Side-chain swaps in an antibody Fv against an HMA domain

The binder covers a mostly helical face of an HMA domain-containing protein from Actinomycetes. This surface is formed by two helices and a short stretch of loop, and it carries many glutamates among smaller, uncharged residues.

Target sequence: MTTTVNVAGMTCGHCVSSVKEELAEVPGVTAVDVDLHSGGVSPVTIESSRELAPAEITEAVAEAGYSVA

Starting Fv: VH: EVQLVESGGGLVQPGGSLRLSCSASGFIFSIHRMHWVRQVPGKGLVWISFTNLFGSNTAYADSVRGRFIISRDNAKNTLYLEMNNLRGEDTAVYYCARGQQRAFDWGQGTLVTVSS VL: DIQLTQSPDSLAVSLGERATINCKSSQSLAGRDPEIQRLNWYQQRPGQPPRLLIHWGDIRASGVPDRFSGSGFGTDFTLTITSLQAEDVAIYYCQQSLTRPSTFGQGTKLEIK

Backbone model:
Amino acid sequence: MTTTVNVAGMTCGHCVSSVKEELAEVPGVTAVDVDLHSGGVSPVTIESSRELAPAEITEAVAEAGYSVA
Amino acid sequence: EVQLVESGGGLVQPGGSLRLSCSASGFIFSIHRMHWVRQVPGKGLVWISFTNLFGSNTAYADSVRGRFIISRDNAKNTLYLEMNNLRGEDTAVYYCARGQQRAFDWGQGTLVTVSS
Amino acid sequence: DIQLTQSPDSLAVSLGERATINCKSSQSLAGRDPEIQRLNWYQQRPGQPPRLLIHWGDIRASGVPDRFSGSGFGTDFTLTITSLQAEDVAIYYCQQSLTRPSTFGQGTKLEIK
């Protein structure tokens, strides 16, 4: 299954790595791709073996230090 | 600004129970992982418990597992720690902490003293 | 559990001088991306809660003066304080955030000589 969310606040490679790591720890997530738009809103594509609750994604992005737009 | 205010500490006898509260403001509480960390006076910091945003995934240090229960009420922006069967070694300042980039933002702490 | 050992347990440093505090981990603290080292540093001044200084091994938290710096990777980490000031008297803790339970070093007490 594929879910795309827009993430605000990412500016650098450490930001991308942080978001990827937190999302990868959500049960069922198999891949994460970040299309970084520094200083703006960056699309994040999440592949998973199950349907993800929006709140699970929001929590992981918040823990990484950013926000879902 | 992030603010975390703990309450409910006090003096309790061994074997007793106590419930701590942590009131949160300055951020969206319902989407953040929350922790309890304690510090014996004059000693170091020891993590004791964690909960996810739902309260559905929790973890405990071995020293408190089975005796302490972490919970949260997202409608009230409040984190709780129910402490049962308290022992002398549970005497500490208890800090509420917000997880952020796997680091902590800390409250001011509340003192729990377990003494006969 | 990941064990963290700080050294020294205490040190005294003259005002304006450099203080160095080490933290050794029982296993590597590199995240899934090795650019992220899951080691944080906190300052705890007397009578106050801990304050985050450094996260990800070497990134200063907002509002932290640049005289504080973190370095290291894997298992060996260092907090350096240059131009030591009176308000830097505190206990400093390292913390690993790679695995649960998250663990802390035993603390290093910094005093003015």

All structures and outcomes here come from computer prediction, and none has been confirmed by experiment. Numbering is sequential along each chain. Binder residues are marked VH or VL, and unmarked residues belong to the target. Each mutant is made from, and compared with, the template, meaning the best design so far.

Q: What does VH Q101R + VL E35I do to the starting design?

A: It ranks better and becomes the template. In CDR-H3, VH Arg101 keeps the glutamine's main-chain hydrogen bond with Glu63, while its other bond moves from the backbone of Ala64 to that of Gly65. In CDR-L1, VL Ile35 lies against His14 as the glutamate did and adds a backbone hydrogen bond to it. VH Arg102 also gains a salt bridge to Glu21. Both swaps make the binder more positive, which plausibly suits an acidic surface, but their contributions cannot be separated.

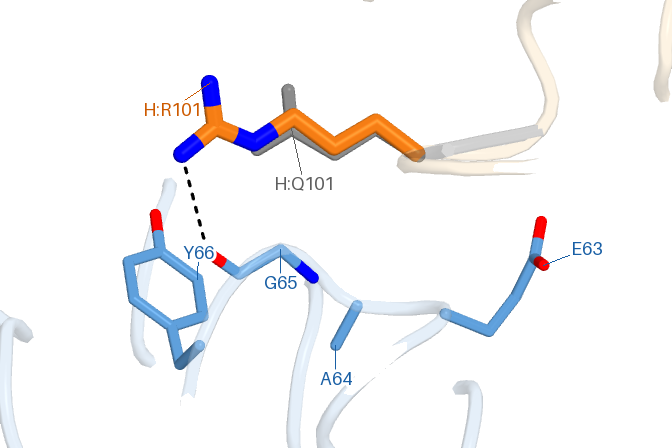
VH Q101R beside Glu63, Ala64, Gly65 and Tyr66, with the old side chain gray, the new one orange and target residues blue. Dashes in these pictures mark polar contacts in a single prediction; some don't hold up in repeat predictions, and the text doesn't count them.

Q: How does VH G99S, in CDR-H3, fare?

A: It comes out ahead in the prediction and is carried forward. The glycine only grazes Glu63, whereas serine hydrogen-bonds to it, a natural role for a small hydroxyl near an acid. VL Arg32 also picks up a salt bridge to Glu25, so the gain may not be purely local.

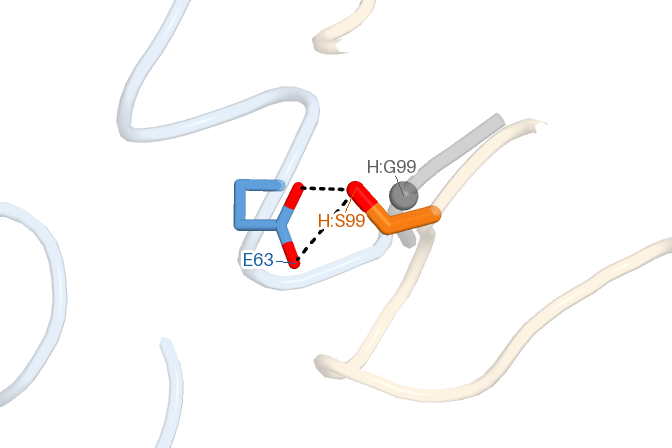
VH G99S beside Glu63.

Q: What follows from VH R33P, in CDR-H1?

A: The mutant is a poorer predicted binder. VH Arg33 forms salt bridges to Glu22 and Glu59, linking the two helices, while proline merely rests against Ala62 and Glu63. VH Ile31 and VH His32 lose their packing too. A new hydrogen bond from VH Asn52 to Glu59 apparently cannot make up for these losses.

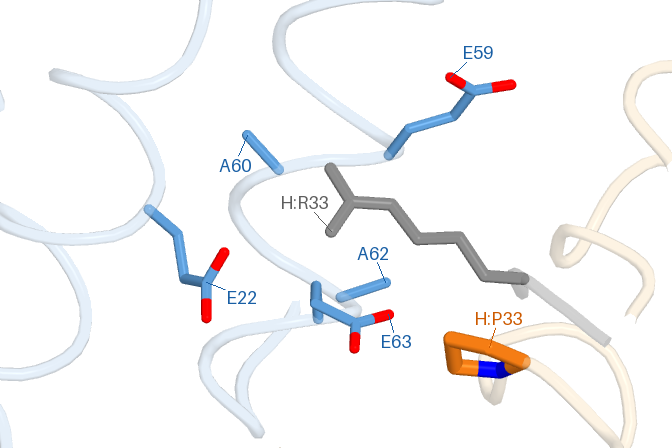
VH R33P with Glu22, Glu59, Ala60, Ala62 and Glu63.

Q: And VH L53S, in CDR-H2?

A: This swap is predicted to stabilize the complex, and it joins the template. Serine retains the leucine's packing and backbone hydrogen bond at Glu59 and adds a bond through its hydroxyl. A polar group probably suits this carboxylate better than a hydrocarbon does. The gain comes even though VL Arg32 loses its salt bridge to Glu25.

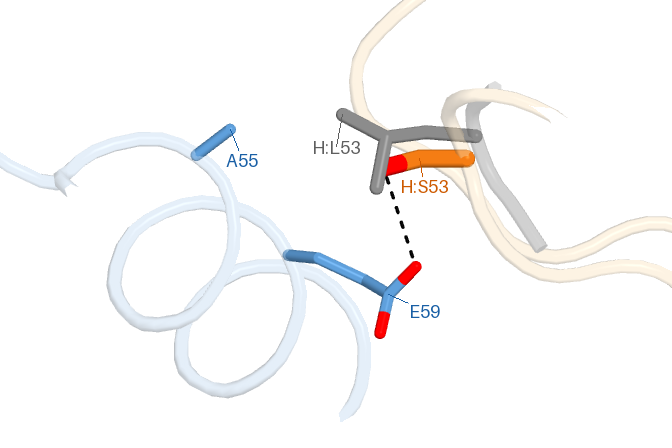
VH L53S near Ala55 and Glu59.

Q: What happens with VL G31H, in CDR-L1?

A: It ranks worse. Where glycine hardly reaches Glu21, histidine hydrogen-bonds to it and packs against it and Ser17. However, VL Arg32 loses its hold on Glu21, and VL Ile36 leaves Ser18. The new side chain seems to make its contacts at its neighbors' expense.

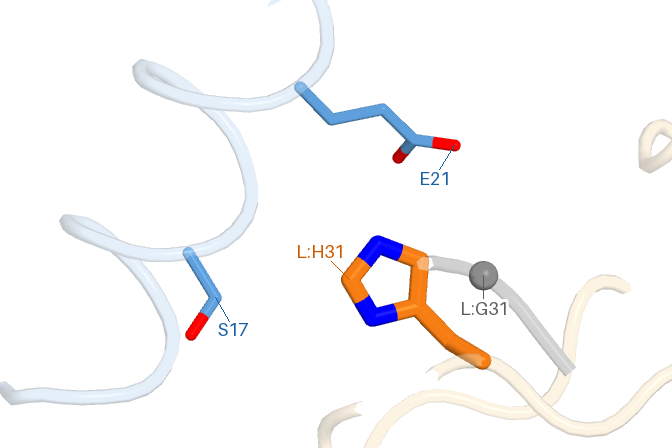
VL G31H beside Ser17 and Glu21.

Q: How does VH R102Y + VL G31Y compare?

A: It falls far behind in the prediction. In the template, VH Arg102 of CDR-H3 forms salt bridges with Glu21, Glu22 and Glu25, and its backbone bonds to Glu63. The mutant cannot be placed reliably on the target, so its contacts are unknown. Lost charge and added bulk at the VL glycine could both contribute.

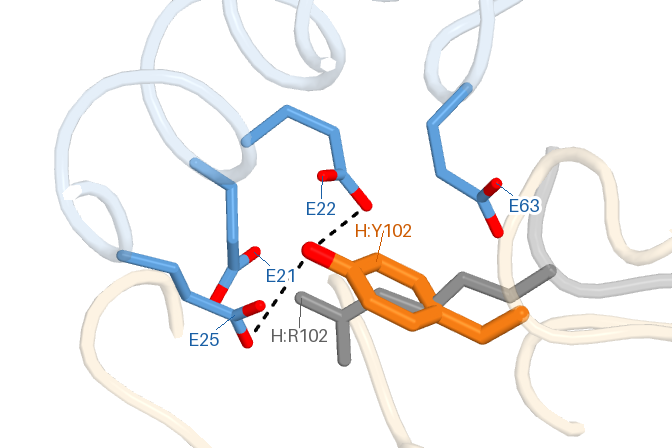
VH R102Y with Glu21, Glu22, Glu25 and Glu63.

Q: What comes of VH F54L + VL I36L?

A: The ranking is about the same, and the template stays. In CDR-H2, VH Leu54 covers Ala55 as the phenylalanine did. In CDR-L1, VL Leu36 keeps the isoleucine's packing on Ser17 and Ser18 and also reaches His14. Both sites remain hydrophobic, which may explain why little changes.

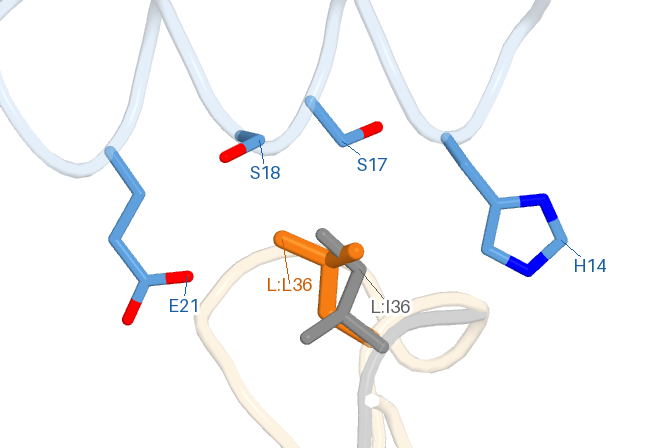
VL I36L with His14, Ser17, Ser18 and Glu21.

Q: What is the effect of VL R38Y, at the end of CDR-L1?

A: Predicted binding is essentially unchanged, and the swap is not kept. Salt bridges to Glu21 and Glu22 give way to tyrosine packing on Glu21, and VH Arg102 lets go of Glu25. Meanwhile VL Arg32 forms bridges to Glu21 and Glu25, so a neighboring arginine may be compensating.

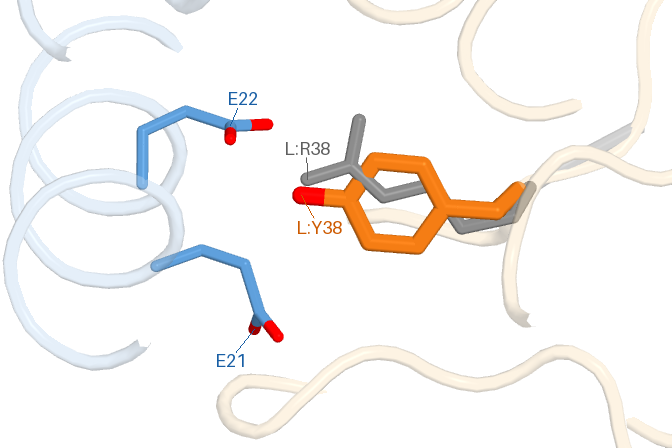
VL R38Y beside Glu21 and Glu22.

Q: Where does VH R33L + VH S53V rank?

A: It ranks far worse. The binder shifts on the target, with VH Leu33 against Ala62 and Glu63 and VH Val53 only brushing Thr58 and Ala62. The arginine's salt bridges and the serine's hydrogen bonds are gone. Stripping polar partners from Glu22 and Glu59 is a likely cause, though neither swap can be blamed alone.

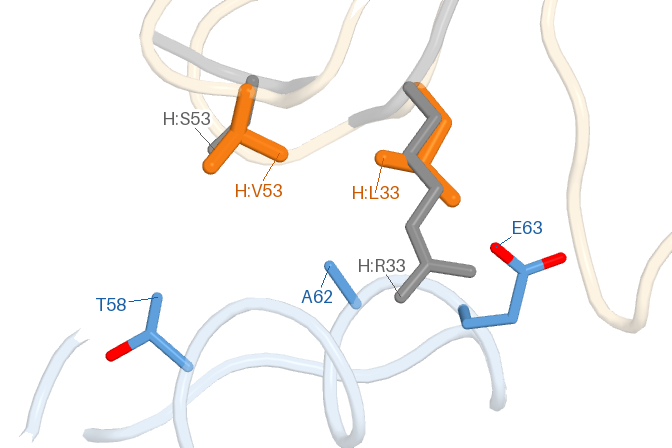
VH R33L + VH S53V near Thr58, Ala62 and Glu63, with the old binder laid onto the new pose.

Q: What about VH R102L?

A: It is expected to reduce affinity sharply. Leucine scarcely meets Glu22 and Glu63, and the arginine's salt bridges and backbone hydrogen bond disappear. As a lone swap, this shows that the position matters, presumably because a cluster of acids needs a positive partner.

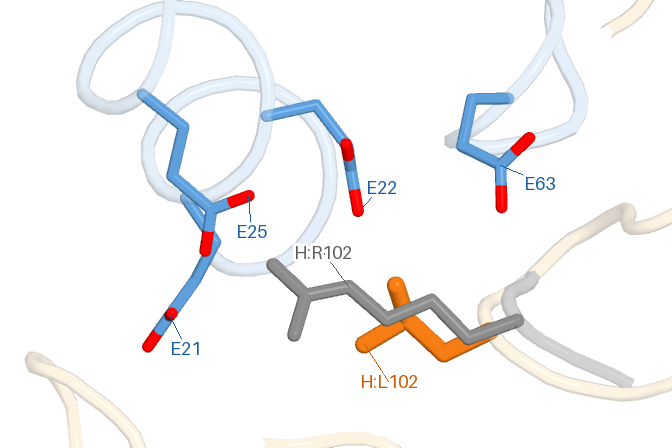
VH R102L with Glu21, Glu22, Glu25 and Glu63.

Q: How does VH H32K + VL R32F turn out?

A: The pair comes out behind in the prediction. In CDR-H1, VH Lys32 trades the histidine's packing on Ala62 for a hydrogen bond to that residue's backbone. VL Phe32 preserves the arginine's backbone bond to Glu21 and its packing on Glu21 and Ala24. These contacts do not clearly explain the decline.

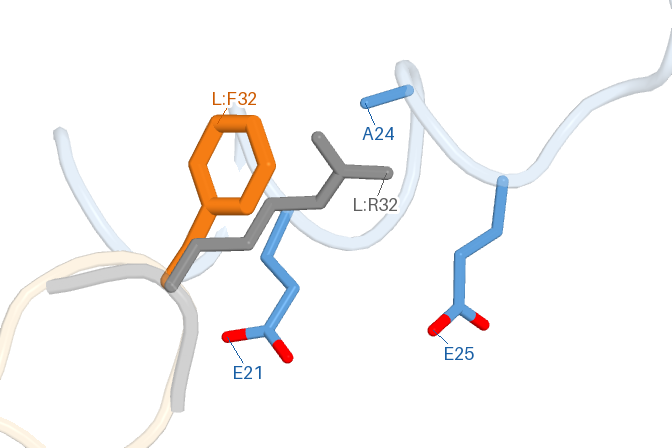
VL R32F beside Glu21, Ala24 and Glu25.

Q: What does VL I35V do?

A: It ranks level with the template, which is retained. The shorter valine still packs on His14 but lacks the backbone hydrogen bond, suggesting that this bond contributes little.

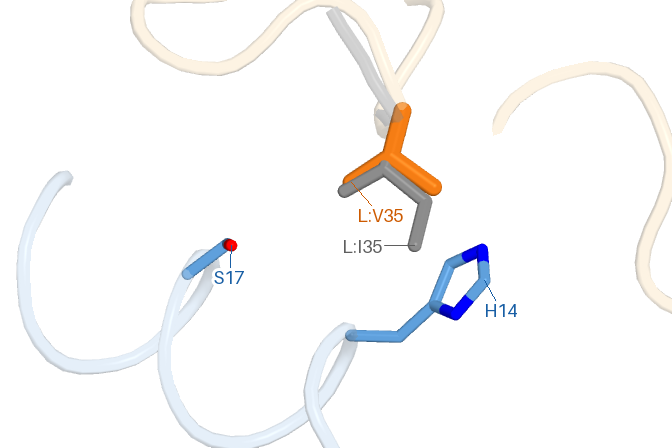
VL I35V near His14 and Ser17.

Q: What results from VH S53D + VL I36P?

A: This is a far poorer predicted binder, with no dependable position on the target. Aspartate would bring a negative charge to where the serine bonds with Glu59. Proline could distort CDR-L1 where the isoleucine covers Ser17 and Ser18. Either or both may be responsible.

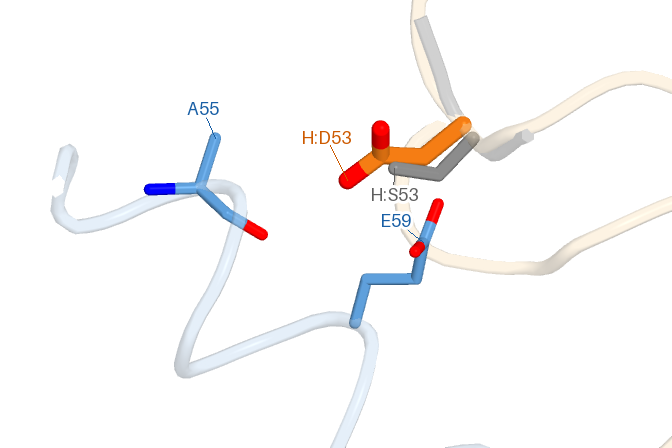
VH S53D near Ala55 and Glu59, with the mutant laid onto the earlier design's pose.

Q: And VH R102Q?

A: It is predicted to destabilize the complex greatly. Glutamine offers only a hydrogen bond to Glu22 in place of the arginine's network, and a new salt bridge from VL Arg38 to Glu25 does not rescue it. Together with the leucine result, this suggests that the site needs arginine's charge and reach, and that polarity alone falls short.

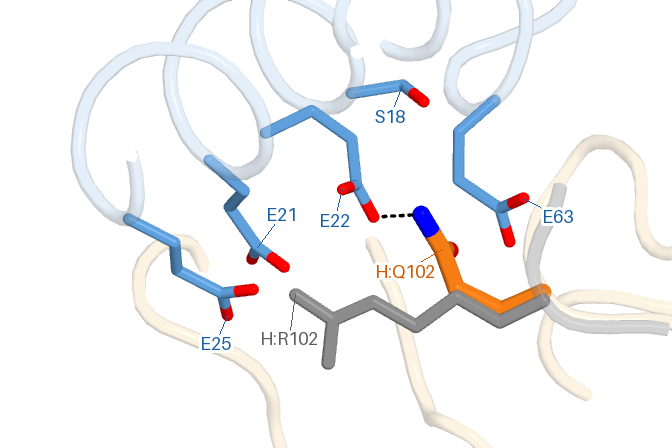
VH R102Q with Ser18, Glu21, Glu22, Glu25 and Glu63.

Q: What happens on returning to glycine with VH S99G?

A: The prediction hardly moves, and serine stays in the template. The hydrogen bond to Glu63 is lost at no clear cost. Serine's earlier benefit therefore looks modest, or dependent on the rest of the sequence, which has since gained VH Ser53.

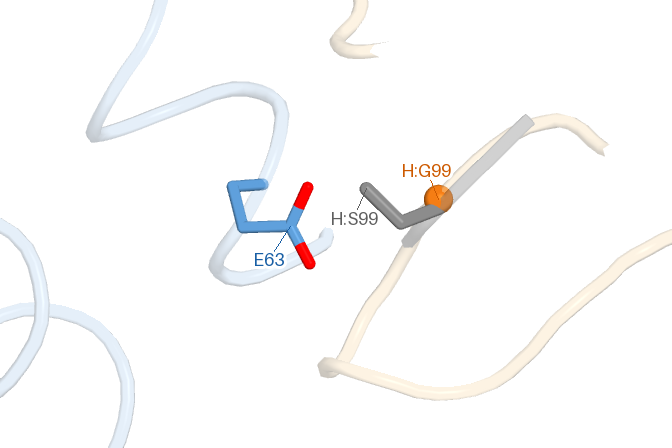
VH S99G beside Glu63.

Q: How does VL I36L fare by itself?

A: It ranks about even and is not adopted. Leucine again adds His14 to the packing on Ser17 and Ser18. An extra contact need not bring a predicted gain.

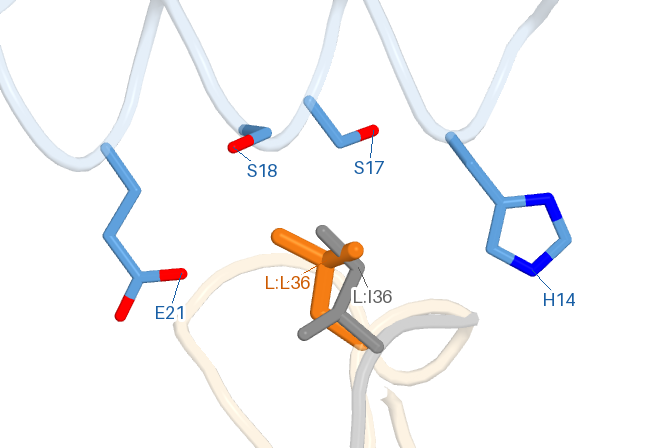
VL I36L with His14, Ser17, Ser18 and Glu21.

Q: What is the outcome of VH I31Y + VH S99N?

A: The mutant comes out far behind in the prediction. In CDR-H1, VH Tyr31 keeps the isoleucine's contact with Thr58 but loses Ala62. VH Asn99 still hydrogen-bonds to Glu63 and now packs against it, while VH Arg33 switches a salt bridge from Glu22 to Glu63. Larger side chains may disturb the fit, but the swaps are not tested separately.

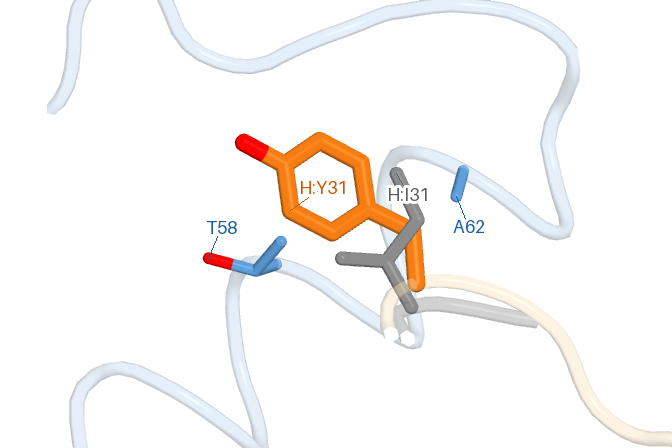
VH I31Y beside Thr58 and Ala62.

Q: What does VH S99I + VL I35V give?

A: It ranks far worse. VH Ile99 presses on Glu63 without the serine's hydrogen bond, and VL Val35 is almost clear of His14. VH Arg33 again leaves Glu22 for Glu63, and VH Arg102 loses its Glu21 bridge and its backbone bond to Glu63. Since VL I35V alone is neutral, VH S99I is the likelier cause, probably through crowding, because glycine also lacks the hydroxyl and is tolerated.

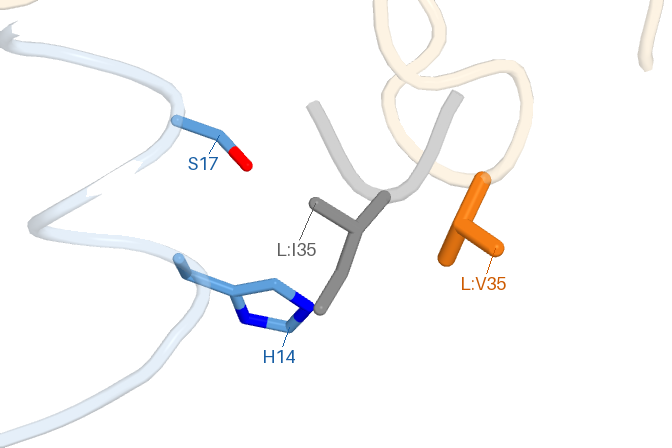
VL I35V near His14 and Ser17.

The best design overall carries VH L53S + VH G99S + VH Q101R + VL E35I. It ranks far better than the start, and its interface is predicted with confidence.

Final Fv: VH: EVQLVESGGGLVQPGGSLRLSCSASGFIFSIHRMHWVRQVPGKGLVWISFTNSFGSNTAYADSVRGRFIISRDNAKNTLYLEMNNLRGEDTAVYYCARSQRRAFDWGQGTLVTVSS VL: DIQLTQSPDSLAVSLGERATINCKSSQSLAGRDPIIQRLNWYQQRPGQPPRLLIHWGDIRASGVPDRFSGSGFGTDFTLTITSLQAEDVAIYYCQQSLTRPSTFGQGTKLEIK

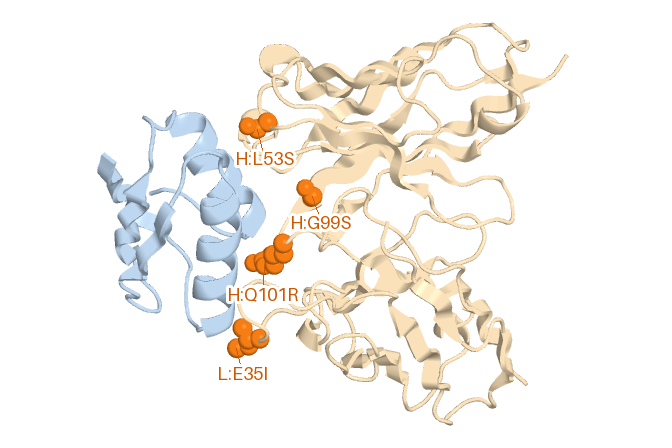
The whole final complex, with the target pale blue, the binder pale orange and side chains that differ from the start as orange spheres.

Against this target, the predictions favor positive charge placed among the glutamates. The clearest need is VH Arg102, facing Glu21, Glu22 and Glu25, followed by VH Arg33, spanning Glu22 and Glu59. VL Arg38 is more replaceable. Small residues suit the sites beside the other acids: serine at VH 53 for Glu59, serine or glycine at VH 99 for Glu63, and glycine at VL 31 near Glu21. VH Arg101, along the target backbone, and VL Ile35, on His14, are favored as a pair.

Conservative hydrophobic swaps are tolerated at VH 54, VL 35 and VL 36. The predictions argue against neutralizing VH 102, putting proline at VH 33, or adding bulk at VH 99 or VL 31. On evidence from a paired swap only, they also discourage an acid at VH 53 or proline at VL 36.